The starting design is a nanobody modelled against a heavy-metal chelation domain-containing protein from Thermodesulfobacteriota.

Target sequence: MMNQPELLRGLLRDLDQITDHEVHEIIAGDCGHLVAVDSARMGIASWALHHPVPARELPLPGAAKSAKDLAQSLLSEDPMEATLGLACLNSMLPPPPLQKLRAIKAQDLILRYGRGKNVAVIGHFPFVAKLGGEFNQFSVLEKSPRPGDLHAEQAPNVLPSADLVAISATTLANGTLAEILAWCSPSAMKILLGPSTPLTPTLFVYGINILAGCLVENRGLVKQGILTGRSFKQLQGIRHVVWEM

Starting nanobody: EVQLVESGGGLVQAGGSLRLFCAASGFTVSGFIMAWLRQAPGKRREWVADIWVSGITNYADSVKDRFTISRDNAKNTVSLQMNSLKPEDTAIYFCARLGLGVRNGRLVPKIDNGYWGQGTQVTVSS

A model of the two together, with the target as the first chain:
């Protein structure tokens, strides 16, 4: 079983054969939970944690020279730095073959594969809560539970019996994905979703069956949306895509 | 408990060298951005150098090519090699652990509350 650092290093090795690029821009908004890195392409990730302000004012020194170097920040134990590294990884990954991508909503796949079955969700996805009546069992696992959610500590009690597990890609940056996968049944359908999702077949090797993320199509619209605090659902200039194994 | 303890300071003649050390406990230095800051008498604390998880290093213009930041993961330490010292380098030198935050729409480094040491004095005489 892979641990989290091994999983992350495997993702970073996807960049080994790719020509390095300069990081042209890093975009983050005070109001939003998204960060973007513009290098070979533009990559997006969600912040793993909310951080209180103020921080001491220091310049962000010249970390923008090498995208391959900046992507190594994914290994940081600081969740904000790890999220920056994840956006940078996503900016460098080659685009998936278009014929493998489906323009389908993740919620439609979860319903299709999960109807009548035990479904667990790691993280908050409001659209999935609306579908809960279609499932035999429906569990939402959160570190900060809302009414009706289970605390993330219940994952070992829930995940072994789940037929479908939908997992937020923020688990890459917050250090929890490998542990979640280890608790899942080998036969479970495992979906990694959200703006942080790396679109790479390496994740299929780790036992994930479906990647639900995005491709940036318009840098200007994405930058504007992030700076004005739009959510991933509201963000313009992206194409929501699904890659099934 | 997170602690950072600086050492290696002292009195040195201009043109000389010193090596500062920062011993960390309660966390691993390889997992964070680590930095050296300094405060000269009557001046604001200024950033000197940092080292990122990736191994990227950055330096203030005033010390570039004279100072080298490095870390030793086995000893859980960060060091600052200071060569060609000038009287202007006289300051208390502090080791800090940095995270990232957002301010005014930009990613900025931040010092996690309480995660810097008491400092070590460096005095460079003429």
């Amino acid at each position: 079983m892979m641990n989290q650092p091994e999983l992350l290093r495997g993702l970073l090795r996807d960049l080994d054969q790719i020509t390095d690029h300069e990081v042209h821009e890093i975009i983050a908004g005070d109001c939003g939970h998204l960060v973007a890195v513009d290098s070979a392409r533009m990559g997006i990730a969600s912040w793993a944690l909310h951080h209180p302000v103020p921080a001491r004012e220091l310049p962000l020194p010249g970390a923008a020279k090498s995208a391959k170097d900046l992507a190594q920040s994914l290994l940081s134990e600081d969740p904000m730095e790890a999220t920056l590294g994840l956006a940078c990884l996503n900016s460098m990954l080659p685009p998936p073959p278009l014929q493998k991508l489906r323009a389908i909503k993740a919620q439609d796949l979860i319903l299709r594969y999960g109807r009548g079955k035990n479904v667990a969700v790691i993280g908050h996805f409001p659209f999935v809560a609306k579908l809960g009546g279609e499932f035999n069992q429906f569990s939402v696992l959160e570190k900060s539970p809302r009414p009706g959610d289970l605390h993330a500590e219940q994952a070992p009690n829930v995940l072994p019996s789940a037929d479908l597990v939908a997992i937020s890609a923020t688990t890459l940056a917050n250090g929890t994905l490998a542990e979640i996968l280890a608790w899942c049944s080998p036969s479970a359908m495992k979906i990694l979703l959200g703006p942080s999702t790396p679109l790479t077949p390496t994740l299929f090797v780790y036992g994930i069956n479906i990647l639900a993320g995005c491709l940036v199509e318009n840098r200007g619209l994405v930058k504007q949306g992030i700076l004005t605090g739009r959510s991933f659902k509201q963000l313009q200039g992206i194409r929501h895509v699904v890659w099934e194994m | 408990e997170v602690q950072l303890v600086e050492s290696g300071g002292g009195l040195v003649q201009a043109g000389g060298s010193l090596r500062l050390f920062c011993a960390a406990s309660g966390f691993t230095v390889s997992g964070f951005i680590m930095a050296w800051l300094r405060q000269a008498p009557g001046k604001r604390r200024e950033w000197v150098a940092d080292i990122w998880v990736s191994g990227i290093t950055n330096y203030a213009d005033s010390v570039k090519d004279r100072f080298t930041i490095s870390r030793d993961n086995a000893k859980n330490t960060v060091s600052l090699q200071m060569n060609s010292l000038k009287p202007e380098d006289t300051a208390i030198y502090f080791c800090a652990r940095l995270g990232l935050g957002v301010r005014n729409g930009r990613l900025v480094p931040k010092i996690d509350n309480g995660y810097w040491g008491q400092g070590t004095q460096v005095t460079v005489s003429s």

Numbering runs sequentially along each chain, without an antibody scheme. The binder's CDR1 lies against target Ser76, Glu77, Asp78 and Glu81, while CDR2 meets target Leu60, Gln72 and Leu75. CDR3 covers target Ile26, Ala28, Asp30 and Trp47 and follows the loop from Ala55 to Pro59. All structures and outcomes here are computed; none comes from an experiment.

## Round 1: positions 58 and 102

Mutating Asn58 to Thr and Val102 to Ile is predicted to be harmless but no real help, so neither is kept. Thr58 rests on target Pro61, which asparagine only grazes. Ile102 retains target Asp30 and Trp47 and adds Ala28, Gly29 and Met80. The extra carbon seems to fit without evident benefit.

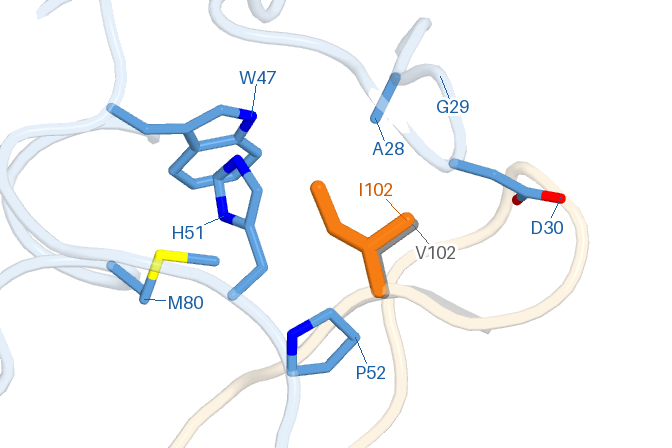
Val102 to Ile, with the old side chain gray, the new one orange, and target residues including Asp30, Trp47 and Met80 blue. Only one of the repeated predictions is pictured each time, with dashes for its possible hydrogen bonds; the text follows the consensus of the predictions, so the two can differ.

## Round 2: positions 58 and 99

Asn58 to Leu with Gly99 to Glu gives a far poorer predicted binder that cannot be placed reliably. Asn58 originally brushes target Pro61 and Gly62, and Gly99 target Asp78. A glutamate could crowd or repel that aspartate, although the leucine may also contribute.

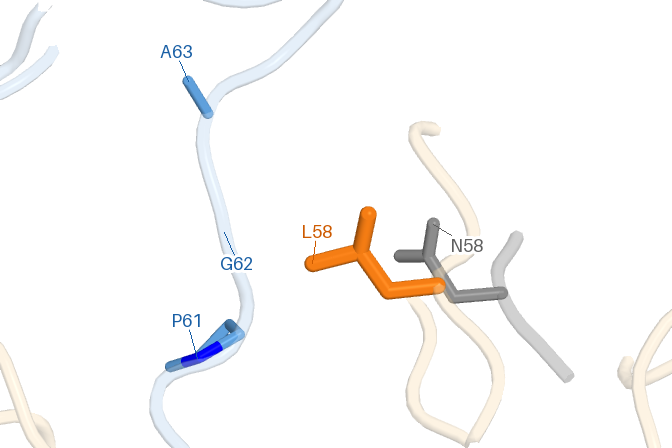
Asn58 to Leu, beside target Pro61, Gly62 and Ala63.

## Round 3: positions 31, 107 and 111

Together, Gly31 to Pro, Leu107 to Glu and Ile111 to Val are predicted to be very harmful. No dependable pose emerges. Proline may disturb the backbone hydrogen bonds to target Ser76 and Glu77, glutamate would bring charge against nonpolar target Ile26 and Ala28, and valine shortens a side chain resting on target Arg56.

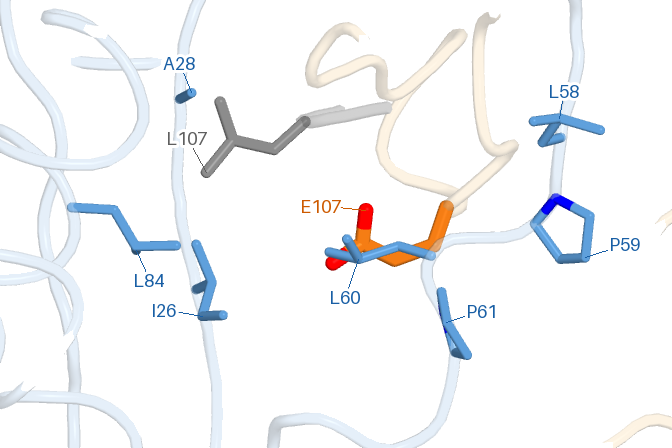
Leu107 to Glu, laid onto the earlier pose near target Ile26, Ala28 and Leu60.

## Round 4: positions 103 and 109

With Arg103 to Ile and Pro109 to Tyr, the nanobody is predicted to bind much more tightly and becomes the best design so far. Tyr109 lies against target Leu58 and Leu60, whereas proline meets Leu58 and Pro59. Ile103 still touches target Glu57 but gives up the salt bridge, and binder Leu100 loses its backbone hydrogen bond to target Asp78. Covering two leucines with an aromatic ring may outweigh these losses, though neither mutation is tested alone.

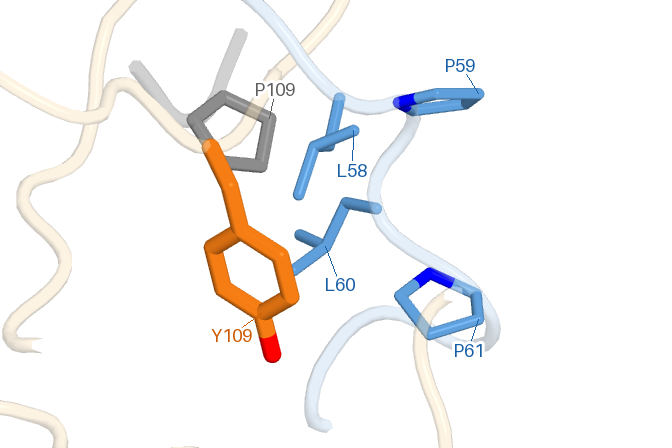
Pro109 to Tyr, along target Leu58, Pro59, Leu60 and Pro61.

## Round 5: positions 52 and 109

Changing Trp52 to Phe and Tyr109 back to Pro makes a much poorer predicted binder, with no trustworthy pose. Both outgoing rings touch target Leu60, with Trp52 also reaching target Leu70, so shrinking them together plausibly uncovers a shared hydrophobic surface.

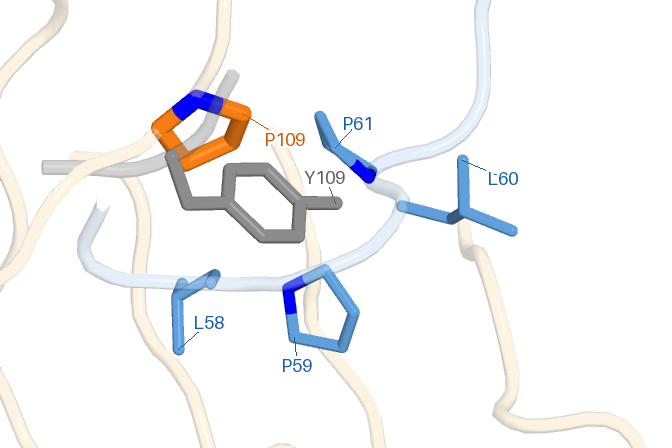
Tyr109 to Pro, beside target Leu58 through Pro61.

## Round 6: positions 33, 103 and 109

The combination of Ile33 to Asp, Ile103 to Gln and Tyr109 to Phe is predicted to be harmful. Asp33 replaces packing against target Glu81 with a nearby like charge, a likely cost. Gln103 stays on target Glu57, while Phe109 meets target Leu60 and Pro61 and forms a backbone hydrogen bond with Leu58. Binder Leu100 regains its bond to target Asp78, but binder Gly31 loses its bond to target Ser76.

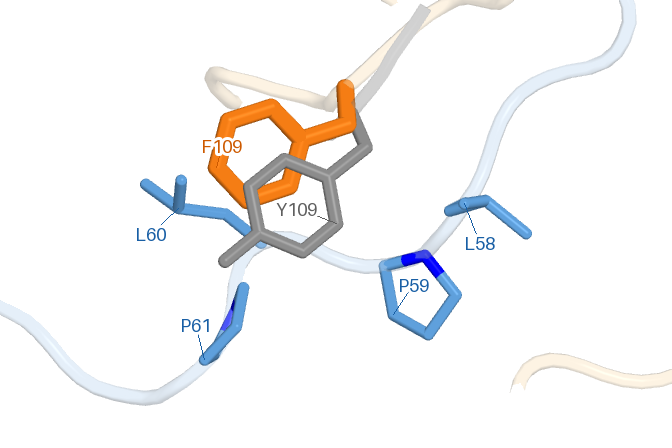
Tyr109 to Phe, with target Leu58, Leu60 and Pro61.

## Round 7: positions 31, 32 and 107

Gly31 to His, Phe32 to Tyr and Leu107 to Phe yield a better predicted binder, and all three are carried forward. His31 preserves glycine's backbone bonds, and both it and Tyr32 add a hydrogen bond to target Glu77. Phe107 extends leucine's contacts with target Ile26 and Leu60 to Ala28, Val35, Met80 and Leu84, apparently filling a hydrophobic pocket. Binder Leu100 also recovers its bond to target Asp78. The gain could come from polar pairing, fuller packing or both.

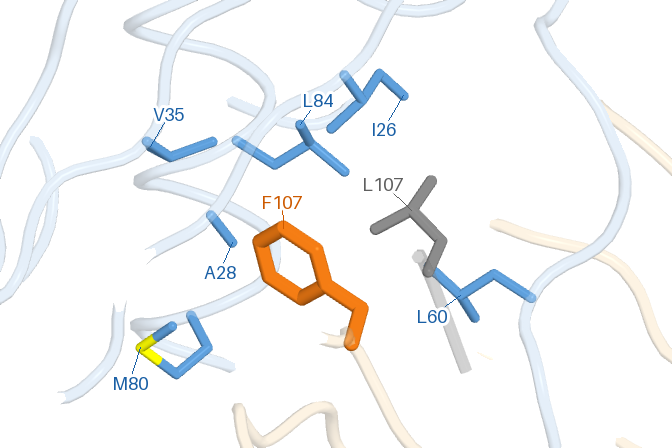
Leu107 to Phe, among target Ile26, Ala28, Val35, Leu60, Met80 and Leu84.

## Round 8: positions 107 and 109

Reverting Phe107 to Leu and Tyr109 to Pro is predicted to be very harmful relative to the best design so far. Leu107 retains only target Met80 and Leu84, and Pro109 only target Leu58, so neither covers target Leu60. Binder Val108 also leaves target Glu57. A backbone hydrogen bond gained between binder Gly105 and target Asp30 apparently cannot offset the lost packing.

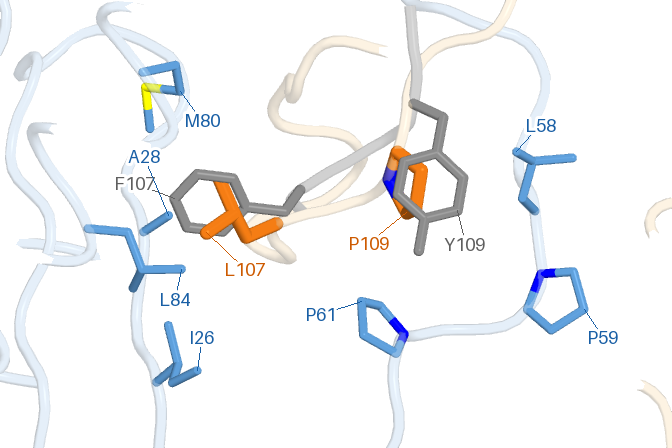
Phe107 to Leu and Tyr109 to Pro, near target Ile26, Leu58, Met80 and Leu84.

## Round 9: positions 103, 105 and 109

A variant carrying Ile103 to His, Gly105 to Asp and Tyr109 to Phe is predicted to bind far more weakly. Its placement is uncertain. Ile103 and Gly105 previously make only glancing contacts, including with target Asp30. Aspartate might repel that residue or strain the binder's loop, while the effect of losing tyrosine's hydroxyl cannot be separated out.

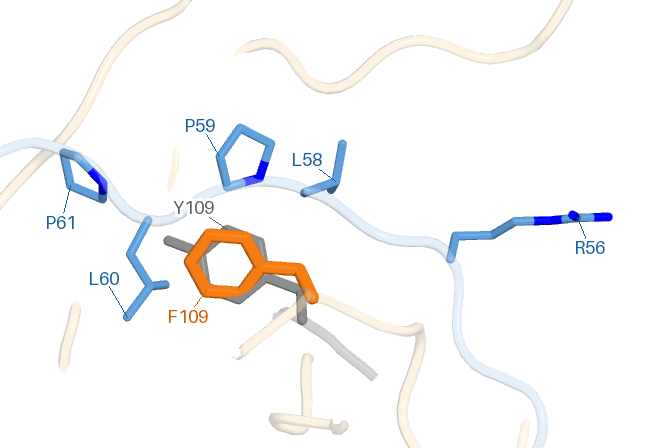
Tyr109 to Phe, laid onto the earlier pose beside target Arg56, Leu58 and Leu60.

## Round 10: positions 31, 105 and 106

His31 to Tyr, Gly105 to Leu and Arg106 to Lys produce a far poorer predicted binder. Tyr31 keeps the backbone bonds but trades histidine's additional hydrogen bond with target Glu77 for one with target Arg9. Leu105 gains packing on target Gly29 and Asp30 and a backbone bond to the latter. Lys106 finds no stable partner, losing arginine's salt bridge to target Glu57. The lost interactions, or glycine's flexibility, may matter more than the additions.

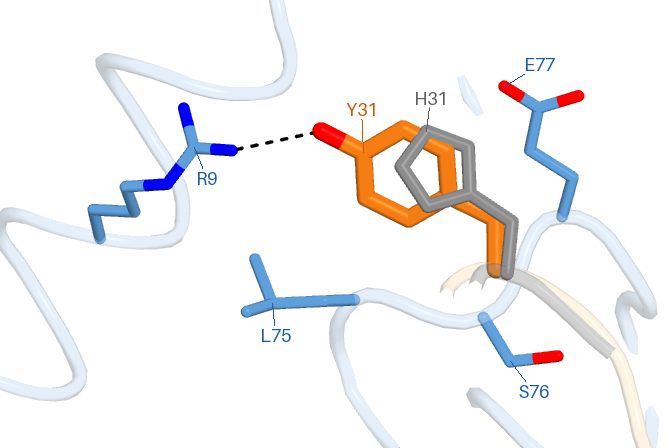
His31 to Tyr, with target Arg9, Ser76 and Glu77.

## Round 11: positions 53 and 102

Mutating Val53 to Lys and Val102 to Phe is predicted to do great harm, leaving no credible pose. Binder Val53 normally sits against target Leu75, Ser76 and Glu81, and binder Val102 against target Ala28, Asp30 and Trp47. Either replacement may be too large, even though lysine's charge complements the acidic neighbourhood.

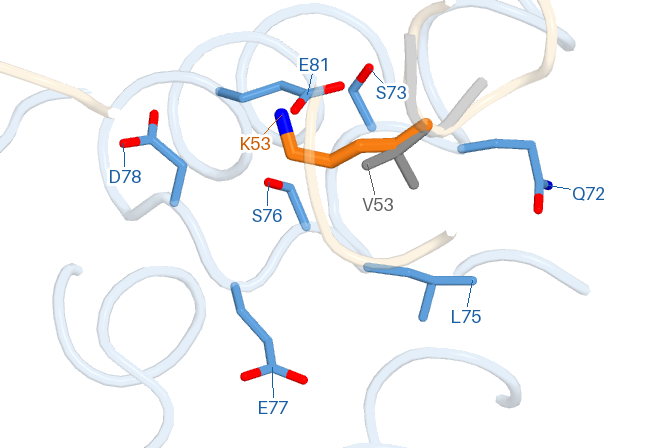
Val53 to Lys, laid onto the earlier pose near target Leu75, Ser76 and Glu81.

## Round 12: positions 103 and 107

After Ile103 to Pro and Phe107 to Trp, the nanobody is expected to bind much more weakly. Its pose is unresolved. Tryptophan may overfill the target pocket that phenylalanine occupies. Ile103 only skims the target, but proline there could distort CDR3.

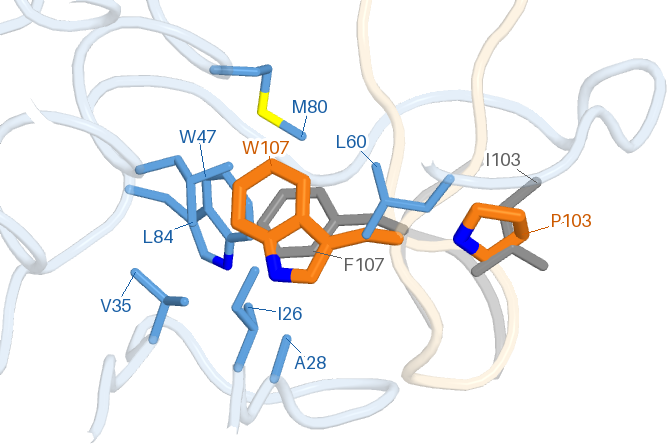
Phe107 to Trp and Ile103 to Pro, with target Ile26, Val35, Met80 and Leu84.

## Round 13: positions 31, 107 and 109

Returning His31 to Gly, Phe107 to Leu and Tyr109 to Pro gives a much poorer predicted binder with no reliable placement. This repeats the reversions of round 8 and also removes a side chain that engages target Glu77, again suggesting that the CDR3 rings matter, at least jointly.

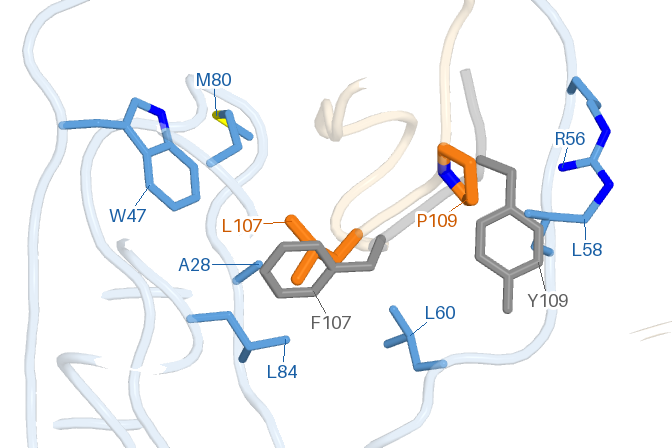
Phe107 to Leu and Tyr109 to Pro, beside target Leu58, Leu60, Met80 and Leu84.

## Round 14: positions 53 and 102

Pairing Val53 to Leu with Val102 to Phe is predicted to be strongly harmful. Leu53 keeps target Leu75 and Ser76 but loses both packing and a backbone hydrogen bond with Glu81. Phe102 keeps target Ala28 and Trp47 but loses Asp30. As in round 11, the added bulk may prevent close seating.

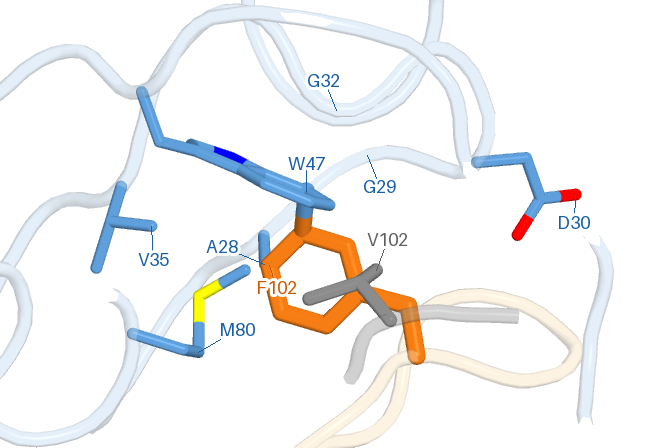
Val102 to Phe, near target Ala28, Asp30 and Trp47.

## Round 15: positions 53 and 109

With Val53 to Tyr and Tyr109 to Thr, predicted binding is far weaker. The nanobody shifts: Tyr53 moves to target Asp69, Gln72 and Ser73, and binder His31 loses its hydrogen bonds to target Ser76 and Glu77. Thr109 still touches target Leu60 but exchanges packing on Leu58 for a hydrogen bond to its backbone. New bonds from binder Tyr53 and Ser54 to target Asp69, and from binder Leu100 to target Glu81, apparently fail to compensate.

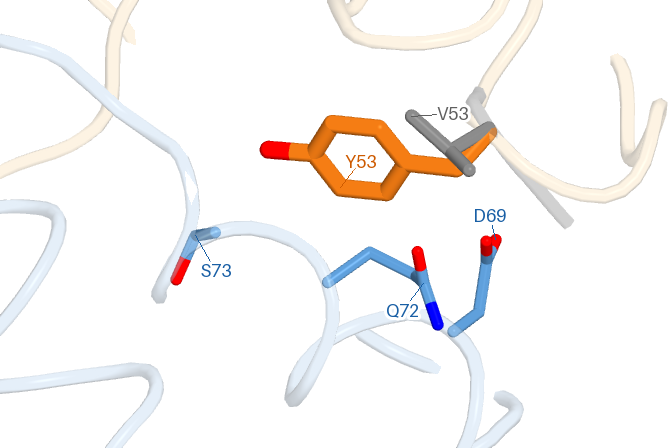
Val53 to Tyr, with the old binder laid onto the new pose beside target Asp69, Gln72 and Ser73.

## What the predictions favor

The best design overall comes from round 7 and carries Gly31 to His, Phe32 to Tyr, Arg103 to Ile, Leu107 to Phe and Pro109 to Tyr. It is a far better predicted binder than the start, with a confidently modelled interface.

Final nanobody: EVQLVESGGGLVQAGGSLRLFCAASGFTVSHYIMAWLRQAPGKRREWVADIWVSGITNYADSVKDRFTISRDNAKNTVSLQMNSLKPEDTAIYFCARLGLGVINGRFVYKIDNGYWGQGTQVTVSS

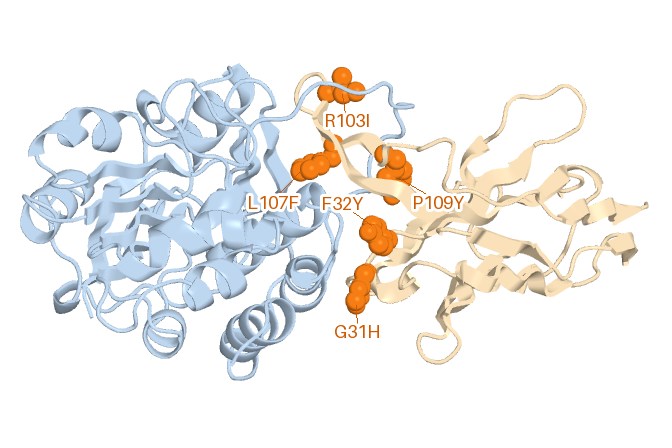
The final complex, with the target pale blue, the binder pale orange and side chains that differ from the start as orange spheres.

Because mutations always come in groups, preferences at single positions remain inferences. The predictions favor aromatic CDR3 residues on the target's hydrophobic surface: Phe107 in the pocket around target Ile26, Val35, Met80 and Leu84, and Tyr109 across target Leu58 and Leu60, supported by Trp52 from CDR2. At the acidic sites, they favor hydrogen-bonding rings at binder positions 31 and 32 for target Glu77, and binder Arg106 for target Glu57. Compact nonpolar residues suit binder positions 33, 53 and 102.

They disfavor acidic side chains facing the target's carboxylates or hydrophobic pocket, loss of the CDR3 rings, replacement of binder Gly105, and bulk beyond valine at binder position 53, isoleucine at 102 or phenylalanine at 107.